Interviewer: The target is a Streptomyces monooxygenase with this sequence: MIVMVNTFTLRPDTTAEQFEALFDKVSDLALDHPGYIDHTFVRDQGDPTRYFNVARWENGEEYQNFMKMDAHTAFFPEVIAITEVRPALYEVELEFDESAA

The starting design is a 67-residue minibinder: PSLREKVFEFFLELAEENGVDVEEFREFLNTYFDDFWNIVEAMDADEKAAKKYARDLFEPLKKLLEQ

How does it sit?

Designer: Its second helix lies against the target's Phe76, Ile80 and the strand around Val85, while its third covers Pro77 and Ala81. All structures and binding changes here are computed, with nothing measured in a lab.

Interviewer: The binder's Met43, in the second helix, rests on the target's Met67 and Phe76. What does glutamate in its place do to binding?

Designer: It weakens predicted binding, and no reliable pose emerges. A charge probably suits that greasy patch poorly.

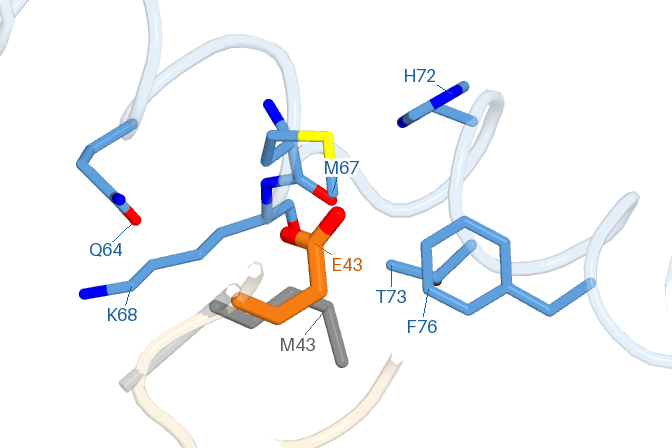
Glutamate (orange) in place of Met43 (gray), overlaid on the earlier pose, with the target's Met67 and Phe76 in blue. The close-ups each come from a single predicted structure, whose polar contacts are dashed; only those that persist from model to model count as bonds in the text.

Interviewer: Tyr53, in the binder's third helix, grazes the target's Thr73. Does phenylalanine there strengthen or weaken the complex?

Designer: Neither, in the prediction. The pose is uncertain, so I can't describe its contacts. We keep tyrosine.

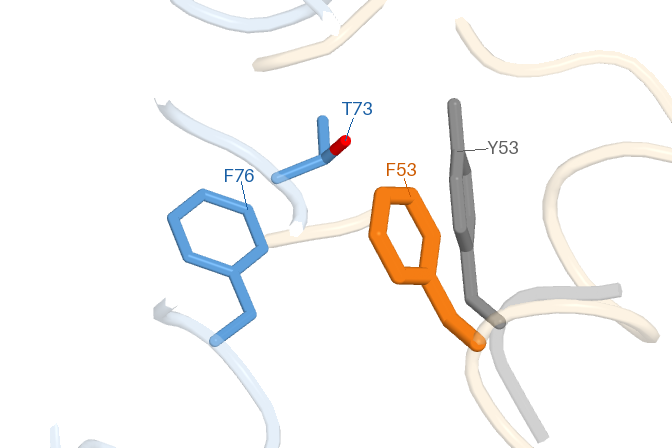
Phenylalanine in place of Tyr53, near the target's Thr73 and Phe76.

Interviewer: The binder's Tyr32, in the second helix, leans on the target's Arg11 and Ile80. Does lysine there bring about stronger binding?

Designer: No, predicted binding weakens, with no dependable pose. Lysine removes the ring and may repel Arg11.

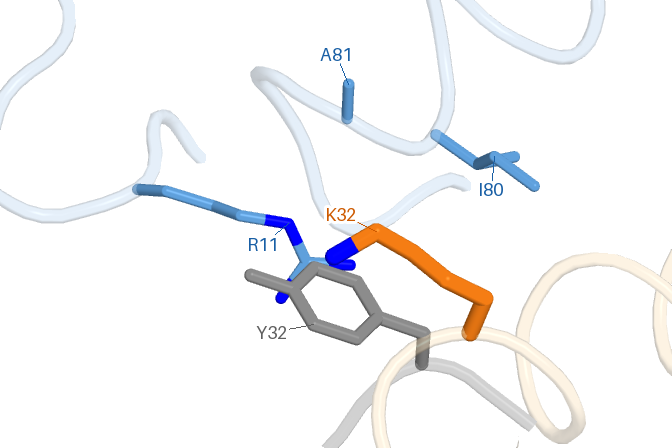
Lysine in place of Tyr32, near the target's Arg11 and Ile80.

Interviewer: Next come valine in place of Ile39, which touches the target's Phe76 and Val85 from the second helix, and asparagine in place of third-helix Asp56, which has no steady contact. Do they improve affinity?

Designer: No, predicted affinity is poorer and the pose unresolved. Valine may be too short, but this trial can't separate the replacements.

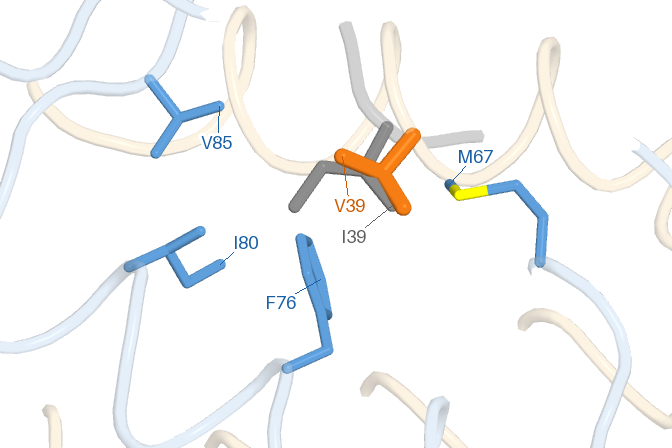
Valine in place of Ile39, near the target's Phe76 and Val85.

Interviewer: With leucine in place of that same Ile39, is the binder stronger or weaker?

Designer: Stronger, as modelled, and this becomes the parent sequence, the one we build on. Leucine keeps the target's Phe76 and Val85 and adds Pro87. Branching farther from the backbone probably helps it fill that hydrophobic space.

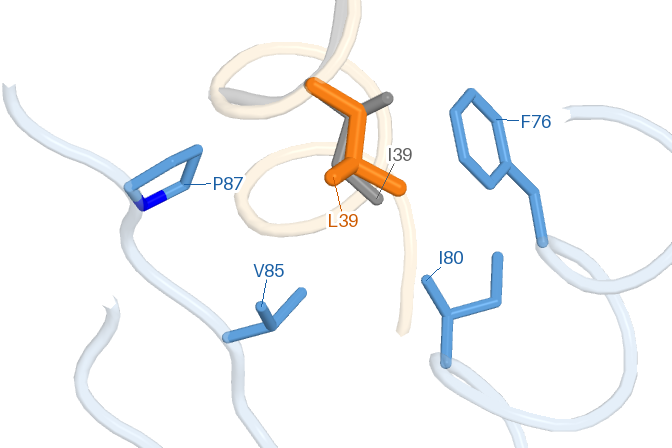
Leucine in place of Ile39, among the target's Phe76, Val85 and Pro87.

Interviewer: The binder's Phe36, in the second helix, brushes the target's Ile80. How does methionine there alter recognition?

Designer: Predicted recognition is essentially unchanged, so phenylalanine stays. Methionine also just brushes Ile80, and contacts elsewhere are traded, suggesting this position contributes little.

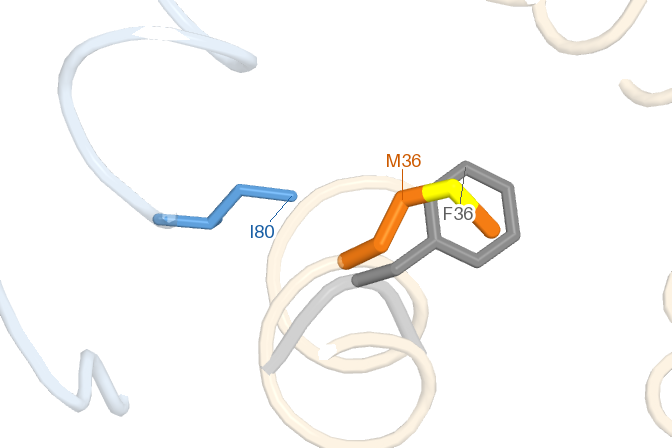
Methionine in place of Phe36, beside the target's Ile80.

Interviewer: The binder's Pro60, in the third helix, sits against the target's Pro77. What does lysine in its place do?

Designer: It greatly strengthens predicted binding and enters the parent sequence. Lysine keeps Pro77, reaches Ala81 and forms a salt bridge with Glu78. Elsewhere, the binder's Thr31 backbone hydrogen-bonds to the target's Arg11, and its Lys52 pairs with the target's Asp70. Removing a helix-disrupting proline may let the binder settle better.

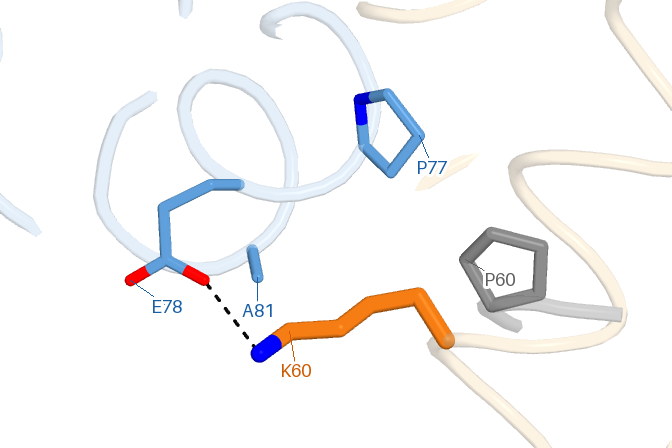
Lysine in place of Pro60, near the target's Pro77, Glu78 and Ala81.

Interviewer: The binder's Asp35, in the second helix, pairs with the target's Arg11, touches Glu84 and hydrogen-bonds to Val85's backbone. Does leucine there strengthen or weaken the complex?

Designer: It weakens the modelled complex sharply, leaving no trustworthy pose. Leucine's side chain can't hydrogen-bond and probably crowds the strand's polar edge.

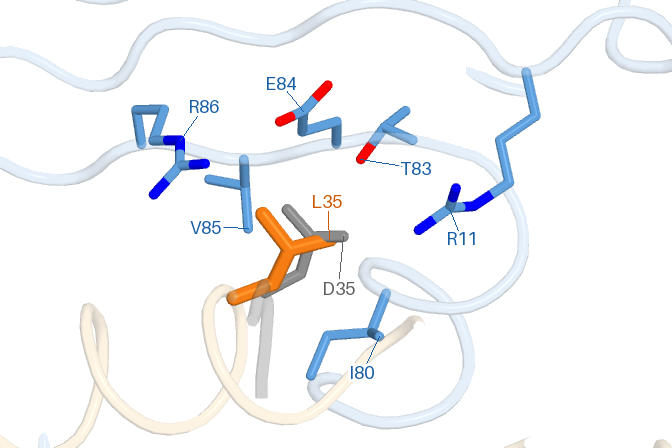
Leucine in place of Asp35, near the target's Arg11, Glu84 and Val85.

Interviewer: Now take phenylalanine in place of Tyr32, which contacts the target's Arg11, Ile80 and Ala81, with isoleucine in place of Leu39, which contacts Phe76, Ile80, Val85 and Pro87. Does stronger binding result?

Designer: No, predicted binding is far weaker, and the pose unclear. Isoleucine reverses an earlier gain, but losing tyrosine's hydroxyl could matter too.

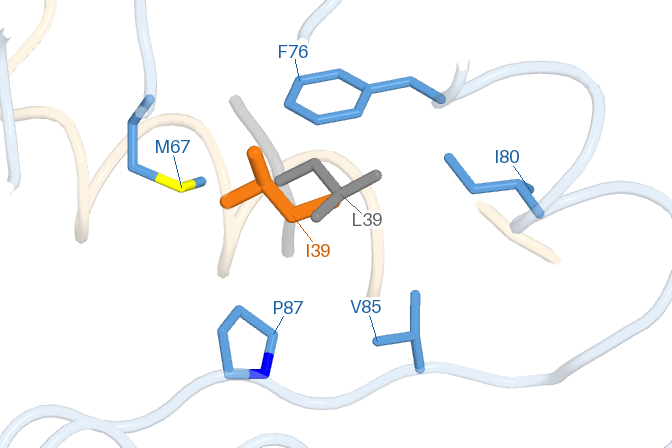
Isoleucine in place of Leu39, near the target's Phe76, Ile80, Val85 and Pro87.

Interviewer: Does asparagine in place of Asp35, the partner of the target's Arg11 and Val85, give better affinity than the parent sequence has?

Designer: No, poorer predicted affinity. Asparagine hydrogen-bonds to the target's Thr83 and Val85 backbones but lacks the salt bridge. The binder's Asn38 loses Val85 and Arg86, and its Leu39 loses Pro87, so the amide may shift its neighbours out of position.

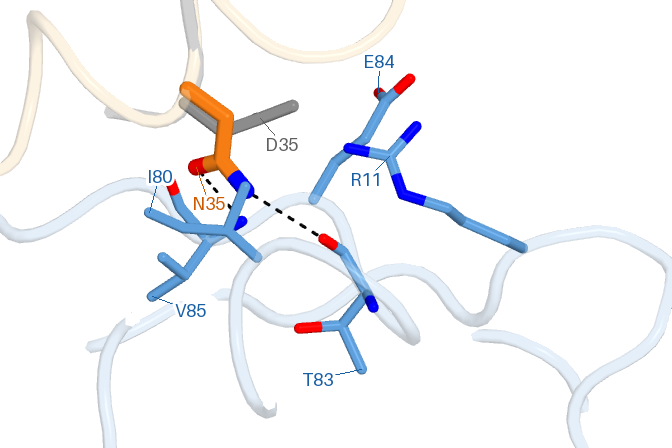
Asparagine in place of Asp35, near the target's Arg11, Thr83 and Val85.

Interviewer: In this parent sequence, Tyr53 rests on the target's Thr73. Is the phenylalanine variant stronger or weaker?

Designer: It's predicted to be about on par, so tyrosine stays. The ring moves to the target's Phe76 and Ile80, with gains and losses nearby. The hydroxyl seems dispensable.

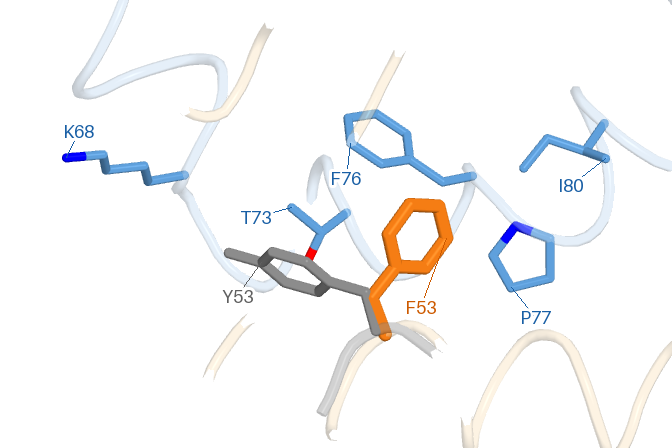
Phenylalanine in place of Tyr53, near the target's Thr73, Phe76 and Ile80.

Interviewer: The binder's Asp56 now skims the target's Pro77. How does asparagine there, alone, alter recognition?

Designer: Modelled recognition is much the same, as is the faint contact, and we keep aspartate. That points toward valine in the earlier paired loss, though the parent sequence differed.

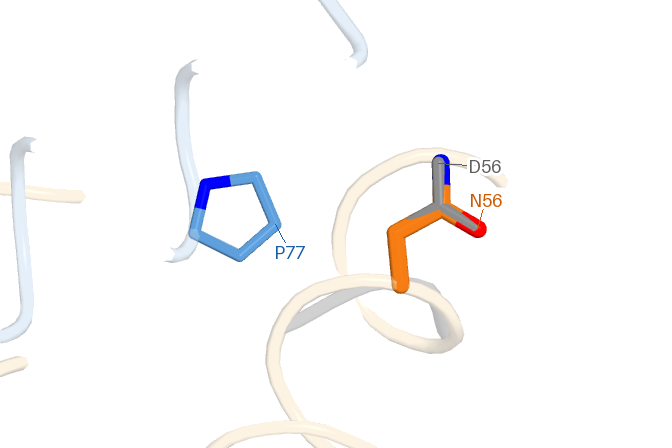
Asparagine in place of Asp56, beside the target's Pro77.

Interviewer: Consider serine in place of Asp35, which contacts the target's Arg11, Glu84 and Val85, plus alanine in place of Met43, which contacts Met67, Lys68 and Phe76. What do they do to binding?

Designer: They strengthen predicted binding, and both join the parent sequence. Serine gives up the salt bridge, keeps the Val85 backbone bond and touches Ile80. Alanine retains Met67 and Lys68, while the binder's Tyr53 picks up Phe76 and its Asp44 meets Gln64. Smaller side chains may let the helix sit closer, but neither replacement can be credited alone.

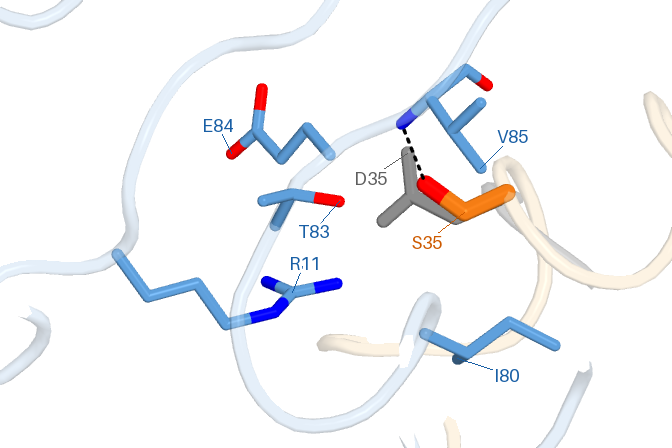
Serine in place of Asp35, near the target's Arg11, Ile80 and Val85.

Interviewer: Then there's glutamine in place of Leu39, amid the target's Phe76, Ile80, Val85 and Pro87, with leucine in place of Asp56, at the edge of Pro77. Do they strengthen or weaken the complex?

Designer: They weaken it in the prediction, so neither is kept. Glutamine loses Ile80 and Pro87, while leucine only grazes Thr73 and Pro77. I suspect the polar amide in a hydrophobic site, though it isn't tested alone.

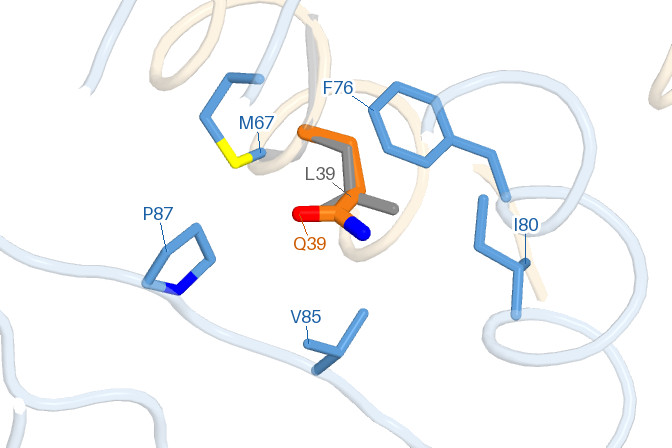
Glutamine in place of Leu39, near the target's Phe76, Ile80, Val85 and Pro87.

Interviewer: The binder's Asn38, in the second helix, hydrogen-bonds to the target's Val85 backbone and touches Arg86. Its loop residue Asp44 touches Gln64. Do isoleucine in place of Asn38 and threonine in place of Asp44 bring stronger binding?

Designer: No, computed binding falls steeply. Isoleucine touches Pro87 but forfeits the hydrogen bond, threonine finds no steady partner, and nearby packing loosens. Either replacement could be responsible.

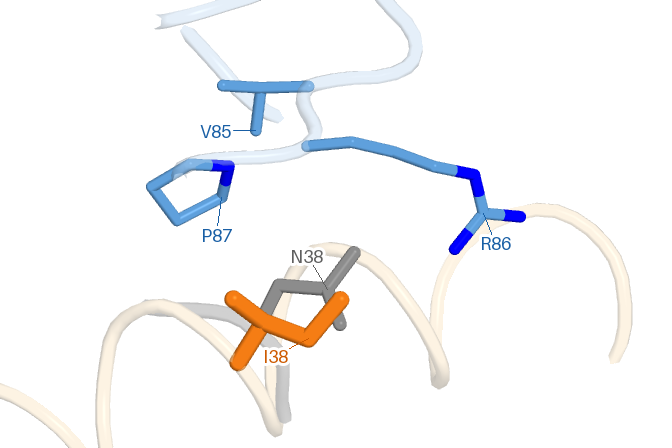
Isoleucine in place of Asn38, near the target's Val85, Arg86 and Pro87.

Interviewer: The binder's Lys60 lies against the target's Pro77 and Ala81. Does glutamate there give better affinity?

Designer: No, predicted affinity is about equal, and lysine stays. Glutamate touches only Pro77. Since the charge can be reversed, the earlier gain probably owes more to removing proline than to a salt bridge.

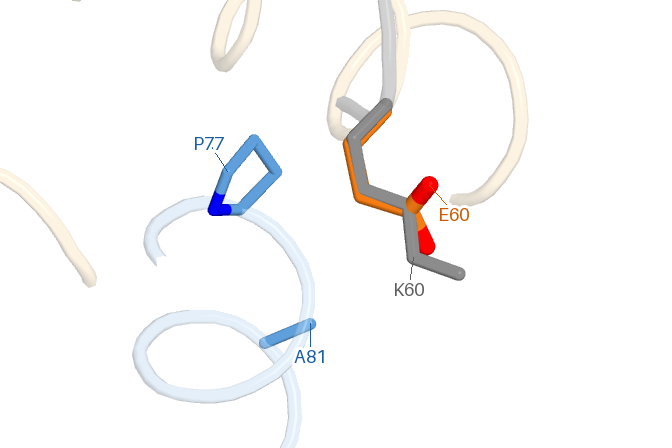
Glutamate in place of Lys60, near the target's Pro77 and Ala81.

Interviewer: Which design comes out best?

Designer: The one carrying Ser35, Leu39, Ala43 and Lys60. It has a confidently modelled interface and is predicted to bind far better than the start: PSLREKVFEFFLELAEENGVDVEEFREFLNTYFDSFWNLVEAADADEKAAKKYARDLFEKLKKLLEQ

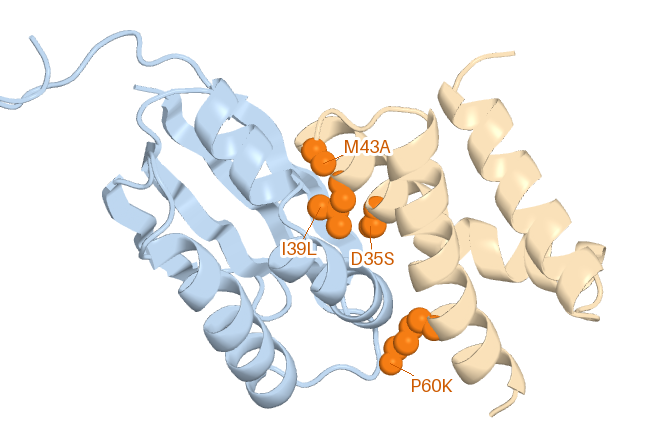
The final complex, target pale blue and binder pale orange, with side chains that differ from the start as orange spheres.

Interviewer: What does this target want from a binder?

Designer: The predictions favor leucine at binder position 39, against the target's Phe76, Ile80, Val85 and Pro87, with Tyr32 beside the target's Arg11. They favor hydrogen bonds to the target's Val85 backbone from binder positions 35 and 38, with serine at 35 paired with alanine at 43, and Asn38 retained along with Asp44. At 60, either lysine or glutamate serves, while 36, 53 and 56 tolerate the conservative replacements tried.

They disfavor proline at 60, lysine at 32, glutamate at 43, and leucine or asparagine at 35. At 39, isoleucine trails leucine, and valine and glutamine look unpromising, though both come only in paired trials.